The target was a bacterial protein containing a cupin type-2 domain, a fold built around a small β-barrel. Its binding site consisted mostly of loops, bordered by a few strand residues, and the binder was a nanobody.

Target sequence: MEVIPRNPEAATEILPGVFKTPKVKTDALEVLELEIMPGAALDPHDMPCFVTFFAIEGTGTFTYGDRVVTVPAGDMVRANTGTERFWANRGTTKLRLLVVKSLGEK

Starting nanobody: QVQLQESGGGLVQAGGSLRLSCKASGISISDAQMTWYRQAPGKERELVALIDPEGDTKTVDSVKGRFTISRDNVQNTVYLEMNNLKPEDTAVYYCNALDFVRVRSYWGQGTQVTVSS

A model of the two together, with the target as the first chain:
Amino acid sequence: MEVIPRNPEAATEILPGVFKTPKVKTDALEVLELEIMPGAALDPHDMPCFVTFFAIEGTGTFTYGDRVVTVPAGDMVRANTGTERFWANRGTTKLRLLVVKSLGEK
Amino acid sequence: QVQLQESGGGLVQAGGSLRLSCKASGISISDAQMTWYRQAPGKERELVALIDPEGDTKTVDSVKGRFTISRDNVQNTVYLEMNNLKPEDTAVYYCNALDFVRVRSYWGQGTQVTVSS
């Protein structure tokens, strides 16, 4: 059994206004937090693995192909590989996401 | 090509006023959330004020009543009117645009504001 603290001090800015905090990485699974400030966004990208997102705090805008959806805190998004996607923060407060990458899954 | 160009920074005495401008090209600010951020030496970048496509604004408590964000859709320019400036307002001020059409975020290079006592 392992308790992994939130540990905001380990956050690194990967893009202007976008912060990444690692939590767990194994051969099968990677878990991290993303923190996205108002007006910030990730670049459009695809992932070579299945990704699950959980909105911890704030409300995010998730672009997946030609779809754009609003994801409030408490909601989850599951994204298959093969489709370009990214998060943006159209809100007025920070967006915090739990990100789970299923490294052995498509 | 999307560009954001900040201007209007400079040296000003405490109690003075400045107006910052952010001119956008390659996007329409009427379809974007426009945000002013600032970063003081040794500090993290912080939100100052924003205006959404509907024209609704938010200003952080530390500058509320002193700073006003506005925009001119014809000139494709966002403004930050800064009044009653204090030494703690000294920072590089950055313009950010979250374009709702492309769903992309853009940042300017910043303009320095220095408030002397």

Residues are numbered sequentially along each chain, not by an antibody scheme. All structures and binding effects described here came from calculation rather than experiment.

In the starting model, the target's loop from P38 to A41 met nanobody residues Y37, L47, N96, L98 and S105. A second target loop, R90 to T92, met Q33, L50, K58, L98 and F100. Elsewhere, the nanobody's V103, R104 and W107 lay against target F86, P44 and P16, respectively. Each mutant was compared with the parent sequence, meaning the best design up to that point.

The mutant L98→A/R102→M/V103→M altered CDR3, where L98 rested on target G39, A88 and R90, V103 lay against target F86, and R102 grazed the same ring. The result was a large predicted loss, and no reliable complex was obtained. Alanine probably could not span the two target loops as leucine had, although the methionines may also have contributed.

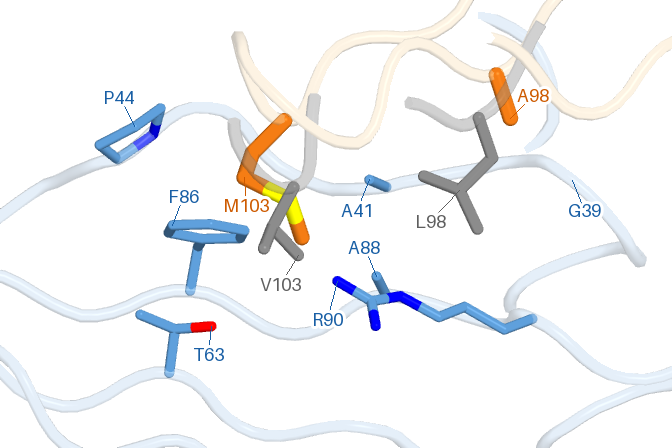
V103→M and L98→A near target G39, F86, A88 and R90, with old side chains in gray, new ones in orange and target residues in blue. The close-ups each come from a single predicted structure, whose polar contacts are dashed; some don't hold up in repeat predictions, and the text doesn't count them.

In N96→L/F100→W, also in CDR3, the original asparagine touched target G39 and hydrogen-bonded to its backbone, while the phenylalanine lay against target R90. The predicted effect was positive, and both replacements entered the parent sequence. L96 kept the contact without the hydrogen bond, and W100 stayed on R90. Nanobody Q33 gained a bond to the R90 backbone, and S105 moved its backbone bond from target G39 to A41. A broad indole ring suits an arginine side chain, which may explain the gain, but neither replacement was tested alone.

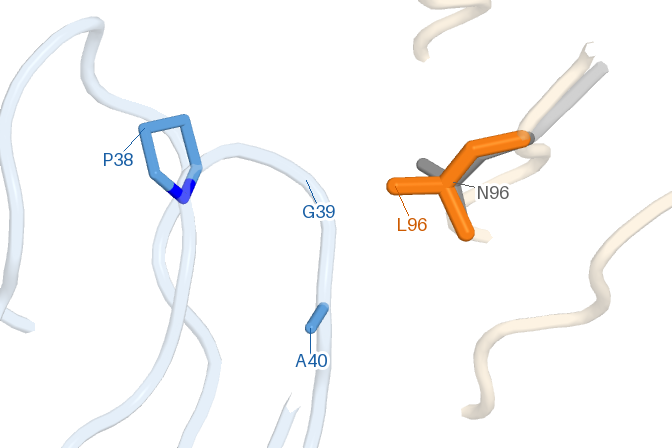
N96→L beside target P38, G39 and A40.

L98→I/S105→D changed the leucine between the target loops and the serine that touched target A40 and bonded to the A41 backbone. This mutant ranked far worse, with no dependable binding pose. Isoleucine branches closer to the main chain than leucine, and aspartate would bring a charge against small nonpolar residues, so either could have spoiled the fit.

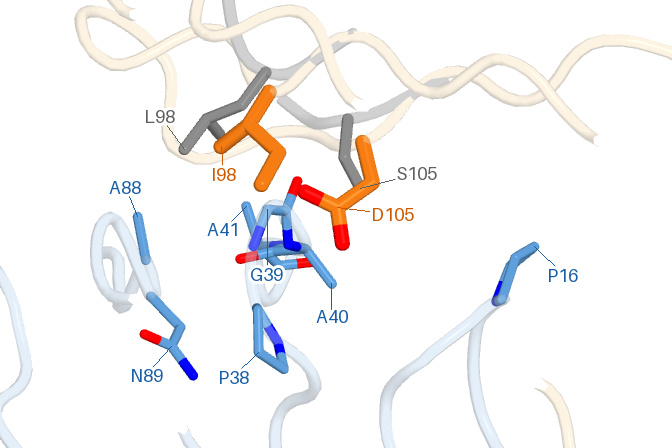
L98→I and S105→D superimposed on the parent's pose, near target G39, A40, A41 and A88.

T35→L/A97→N involved a CDR1 threonine that only brushed target G39 and a CDR3 alanine with no persistent target contact. A large predicted loss followed. L35 pressed against target P38 and G39, N97 made no lasting contact, and the bond from nanobody S105 shifted back from target A41 to G39. The leucine may have crowded the loop, or the asparagine may have disturbed the base of CDR3; the contacts alone did not explain the loss.

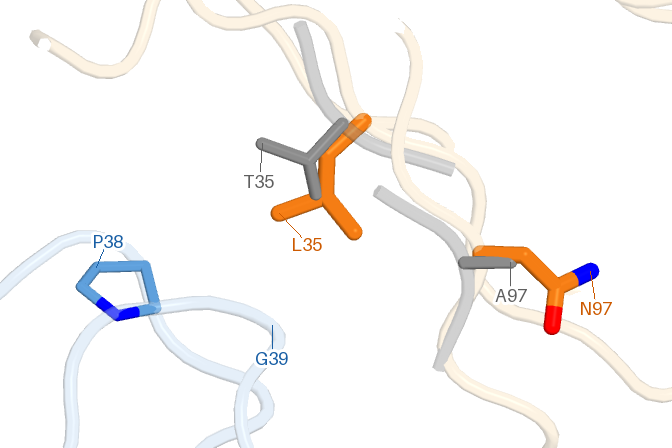
T35→L and A97→N with target P38 and G39.

R102→W/V103→L/R104→I rewrote a stretch of CDR3. R102 had slight contact with target F86, V103 packed against it, and R104 touched target P44 while forming a salt bridge with D43. The combination was predicted to be very harmful, and the complex could not be modelled with confidence. Isoleucine cannot form that salt bridge, a plausible cost, though the added bulk at 102 and 103 could also have mattered.

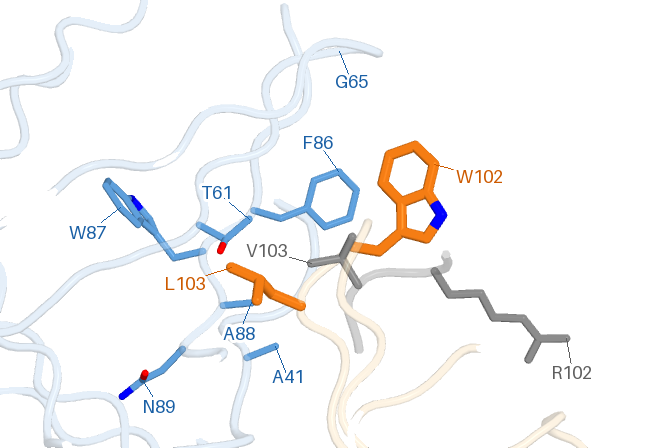
V103→L and R102→W overlaid on the parent's pose, near target T61, F86 and A88.

The single replacement S105→V acted on the serine beside target A40 and the A41 backbone. Its predicted effect was strongly negative, leaving no convincing pose. Valine is only modestly larger than serine, but it branches at the β-carbon, and there was probably too little room for that so close to the target's main chain.

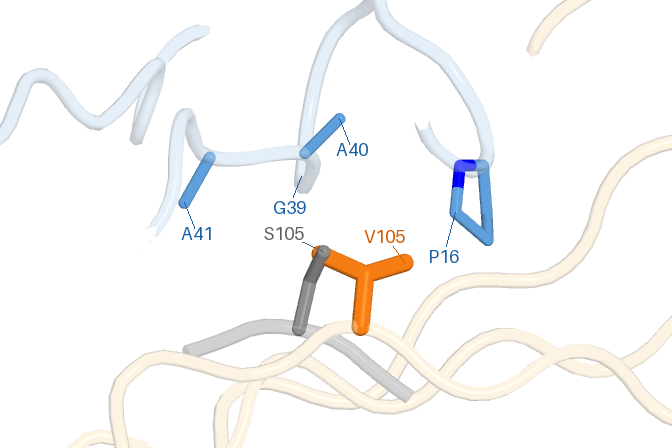
S105→V beside target G39, A40 and A41.

In L98→Y/R104→G/S105→D, the old residues contacted target G39, A88 and R90 through the leucine, D43 and P44 through the arginine, and A40 and A41 through the serine. The mutant ranked much worse and had no well-defined binding mode. A bulky ring, a deleted positive charge and an added negative charge were all possible causes.

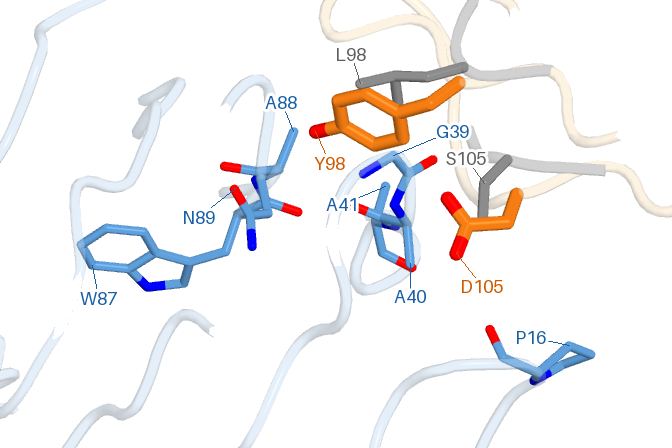
L98→Y and S105→D placed on the parent's pose, near target G39, A40, A41 and A88.

T35→L/L98→P/R104→Y replaced the threonine at the edge of target G39, the leucine spanning the loops and the arginine paired with target D43. The predicted loss was severe, and the model settled on no trustworthy arrangement. Proline restricts the main chain and may have distorted CDR3, while tyrosine could not supply the arginine's charge. Their effects could not be separated from that of L35.

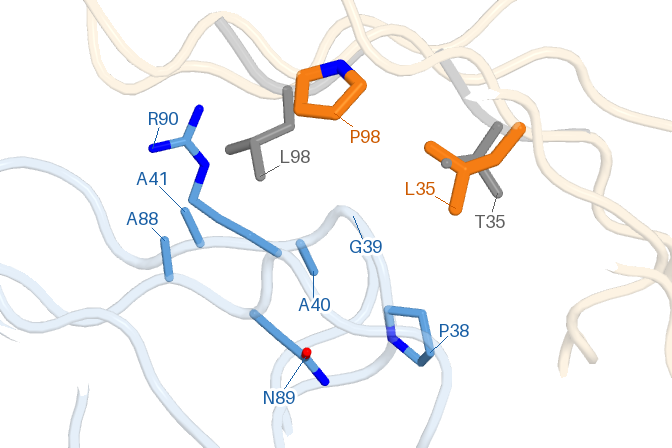
L98→P and T35→L near target P38, G39, A88 and R90.

L98→V/S105→T made chemically conservative replacements at the leucine on target G39, A88 and R90 and the serine on target A40 and A41. The predicted effect was strongly negative. V98 touched G39 and A40 but no longer reached A88 or R90, and nanobody Q33 also lost its contacts with R90. T105 kept the A41 bond and added contact with target P16. New contacts elsewhere, including a bond from nanobody W107 to target E13, did not compensate. Valine was probably too short to link the loops, and threonine brought a β-branch to position 105.

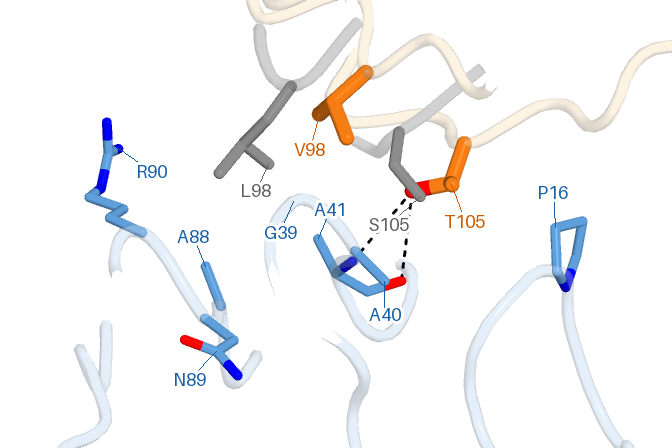
L98→V and S105→T among target P16, G39, A40, A41, A88 and R90.

V103→N put a polar amide in place of the valine lying against target F86. This gave a large predicted gain, and N103 joined the parent sequence. The asparagine kept the F86 contact and hydrogen-bonded to target R90, as did the main chain of nanobody W100. Nanobody Q33 and K58 bonded to the backbones of target G91 and T92, although a few other contacts were lost. Because this replacement stood alone, the gain belonged to it. The likely reason was that an amide can lie against a ring while also accepting a hydrogen bond from arginine, which valine cannot do.

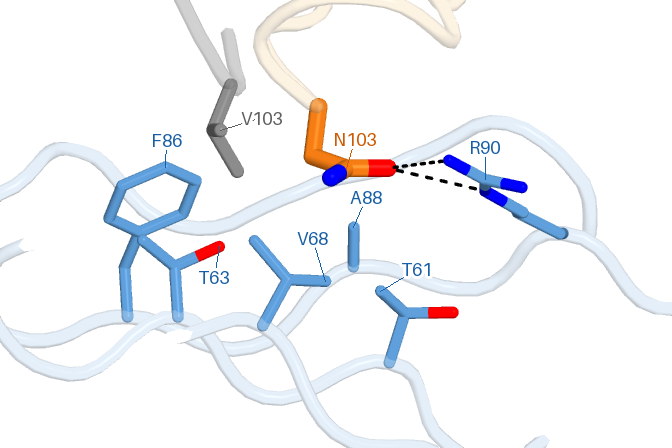
V103→N near target F86, A88 and R90.

S105→A removed the hydroxyl from the serine that touched target A40 and bonded to the A41 backbone. It was predicted to be harmless but no improvement, and was not retained. A105 packed against both target alanines without the hydrogen bond, suggesting that small size mattered more here than polarity.

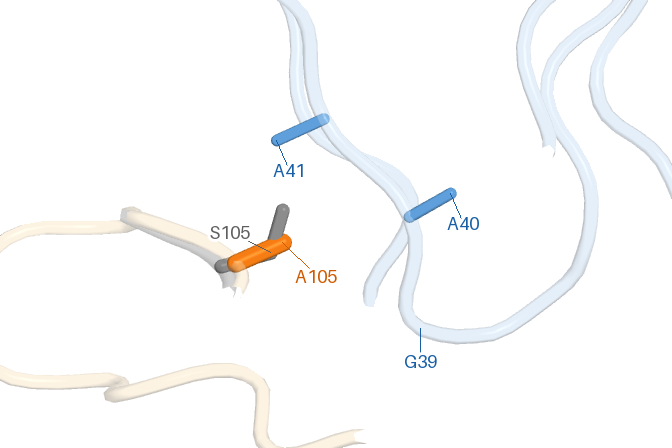
S105→A beside target G39, A40 and A41.

D56→N/L96→N/S105→A combined a CDR2 position lacking any stable target contact, the leucine on target G39, and the serine on target A40 and A41. The mutant ranked better and became the parent sequence. N96 restored the hydrogen bond to the G39 backbone, A105 lay against both alanines, and nanobody L47 picked up contact with target P38. N56 still had no steady partner. Since S105→A alone had been neutral, the restored bond was a reasonable explanation, though the charge removed at 56 or the combination itself may have helped.

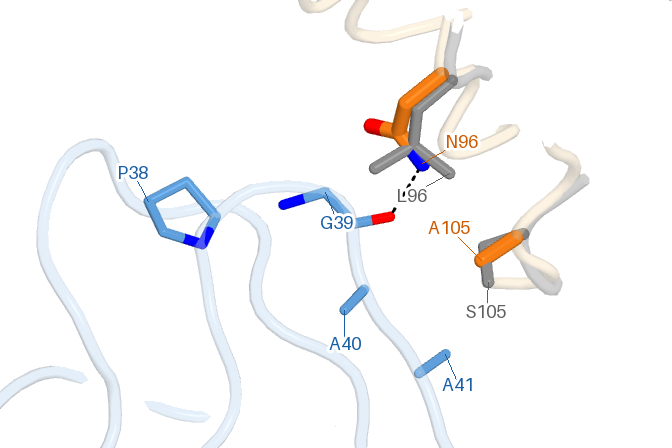
S105→A and L96→N along target P38, G39, A40 and A41.

L98→M exchanged the leucine on target G39, A88 and R90 for an unbranched side chain of similar volume. The predicted effect was neutral, so leucine stayed. Methionine reached the same target residues, probably because it is long and flexible enough to fill the same space. A salt bridge appeared between nanobody R45 and target E13, while Q33, K58 and N103 lost some packing against the target.

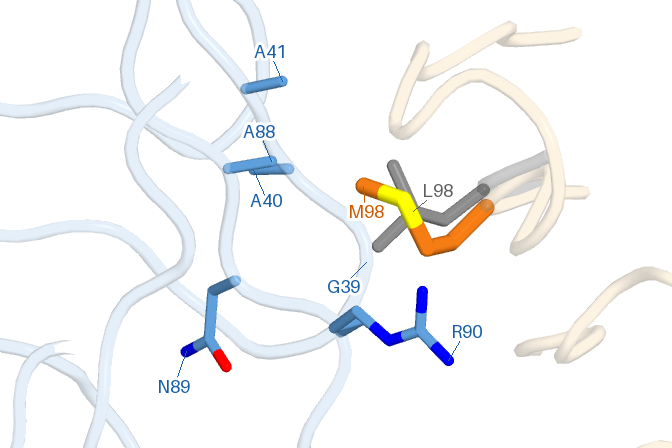
L98→M between target G39, A88 and R90.

N96→M/L98→F enlarged both the asparagine bonded to the target's G39 backbone and the leucine on G39, A88 and R90. The pair was predicted to be highly harmful, and no credible complex emerged. Methionine gave up the amide, and a rigid phenyl ring may not have fitted where the flexible M98 had.

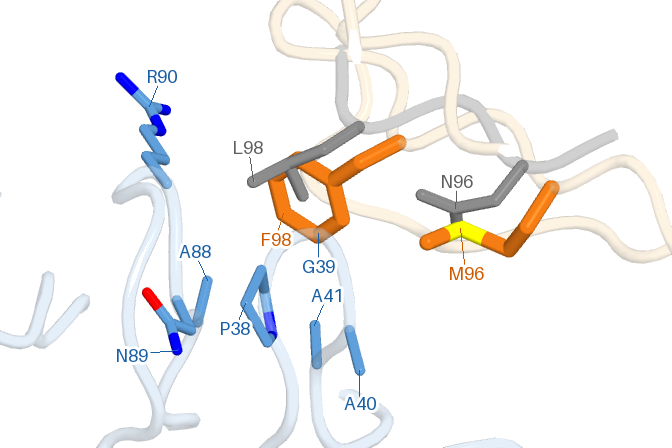
L98→F and N96→M near target G39, A88 and R90.

Q33→E/T35→P altered CDR1, where Q33 lay against target R90 and bonded to the G91 backbone, and T35 skimmed target P38. This mutant ranked far below the parent, and its placement on the target was uncertain. Glutamate might seem a good partner for R90, but it cannot donate a hydrogen bond to a backbone carbonyl as glutamine can. Proline may also have disrupted the nanobody's strand at 35.

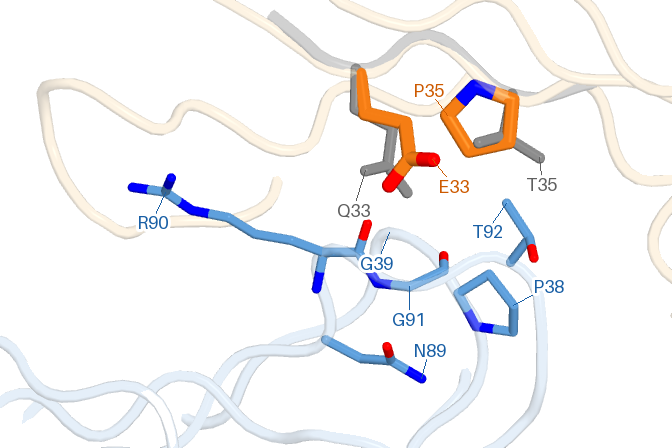
Q33→E and T35→P superimposed on the parent's pose, near target P38, R90 and G91.

A105→Y introduced an aromatic ring where alanine had nestled against target A40 and A41. A large predicted loss resulted. Y105 touched A41 and bonded to its backbone but left A40, and the neighboring R104 lost both its salt bridge with target D43 and its contact with F86. The ring apparently displaced this part of CDR3, costing more than its hydrogen bond returned.

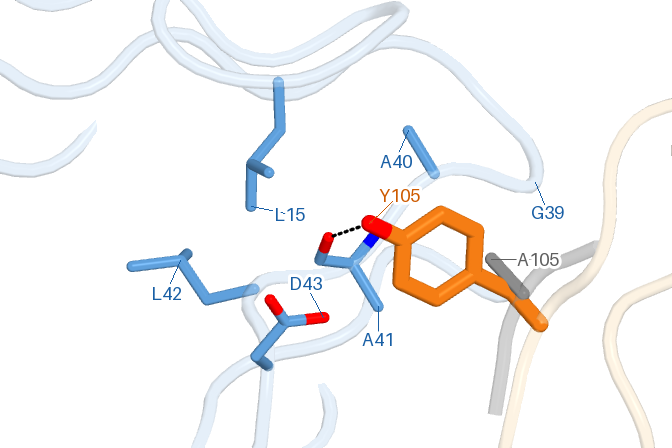
A105→Y near target A40, A41 and D43.

W100→L/A105→S changed the tryptophan that covered target R90 and bonded to it through the main chain, together with the alanine on target A40 and A41. The predicted effect was strongly negative. L100 kept both kinds of interaction with R90, and S105 added a bond to the target's G39 backbone, so no missing contact accounted for the result. Serine and alanine had been interchangeable in an earlier parent, which pointed to the loss of the aromatic face on R90 without proving it.

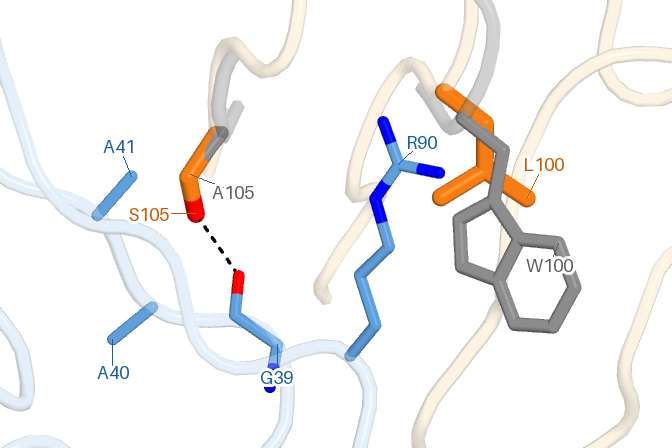
A105→S and W100→L with target G39, A40, A41 and R90.

K58→N shortened the CDR2 lysine that touched target T92 and bonded to its backbone. Predicted binding was essentially unchanged, and the parent kept its lysine. N58 retained the contact but not the hydrogen bond, which suggested that this bond contributed little.

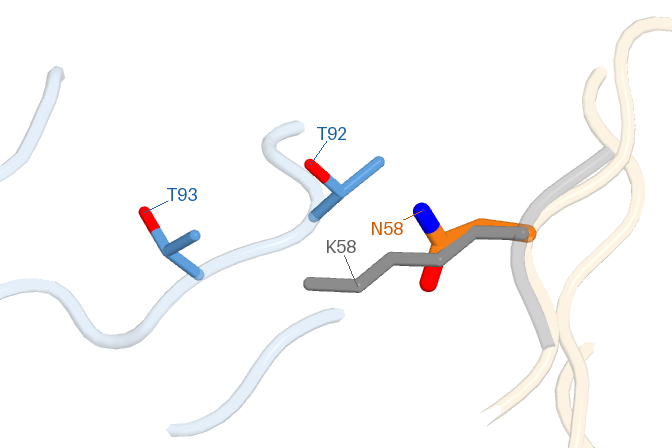
K58→N beside target T92 and T93.

N103→I placed a hydrophobic side chain where asparagine touched target F86 and bonded to R90. The mutant ranked worse. I103 packed more widely, against target T61, V68 and F86, but the bonds to R90 from both position 103 and the W100 main chain disappeared. Together with the earlier valine, this suggested that polar pairing with R90 was worth more than added nonpolar contact.

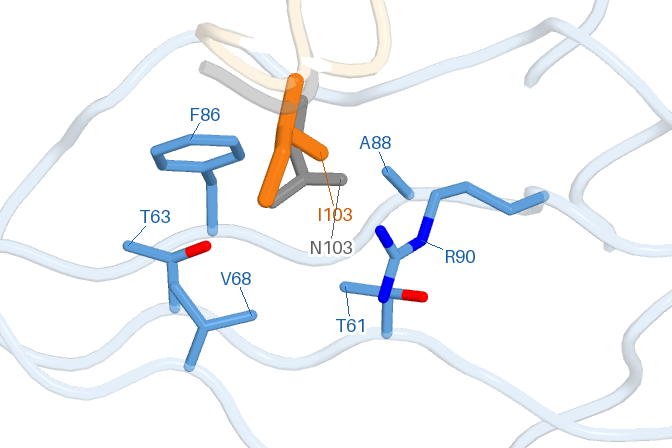
N103→I among target T61, V68, F86 and R90.

The best design overall carried D56→N/F100→W/V103→N/S105→A, with position 96 back at its original asparagine. It ranked far better than the starting nanobody, and its interface was predicted with confidence.

Final nanobody: QVQLQESGGGLVQAGGSLRLSCKASGISISDAQMTWYRQAPGKERELVALIDPEGNTKTVDSVKGRFTISRDNVQNTVYLEMNNLKPEDTAVYYCNALDWVRNRAYWGQGTQVTVSS

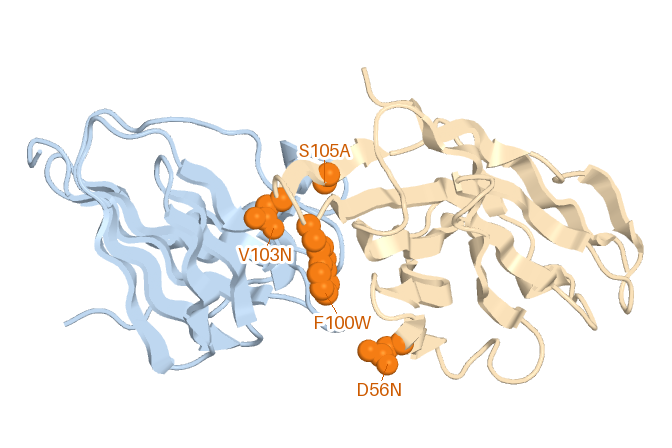
The whole final complex, with the target in pale blue, the nanobody in pale orange and side chains that differ from the start as orange spheres.

The predictions favored a binder that surrounded target R90 while fitting closely against the P38 to A41 loop. At R90, the clearest preference was for a hydrogen-bonding asparagine at nanobody position 103, over valine or isoleucine. Tryptophan at 100 appeared to help, and glutamine at 33 completed this part of the interface. Leucine or methionine at 98 linked target G39 to A88 and R90. Along the P38 to A41 loop, the models favored alanine or serine at 105, while asparagine at 96 bonded to the target backbone, though leucine was tolerated there. Arginine at 104 paired with target D43, and Y37, L47, L50 and W107 supplied supporting contacts that were never varied. Position 58 accepted lysine or asparagine.

The predictions argued most directly against β-branched or bulky residues at 105. They also disfavored short, β-branched or aromatic residues at 98, loss of the arginine at 104, and leucine or proline at 35, although these were seen only in combination with other replacements.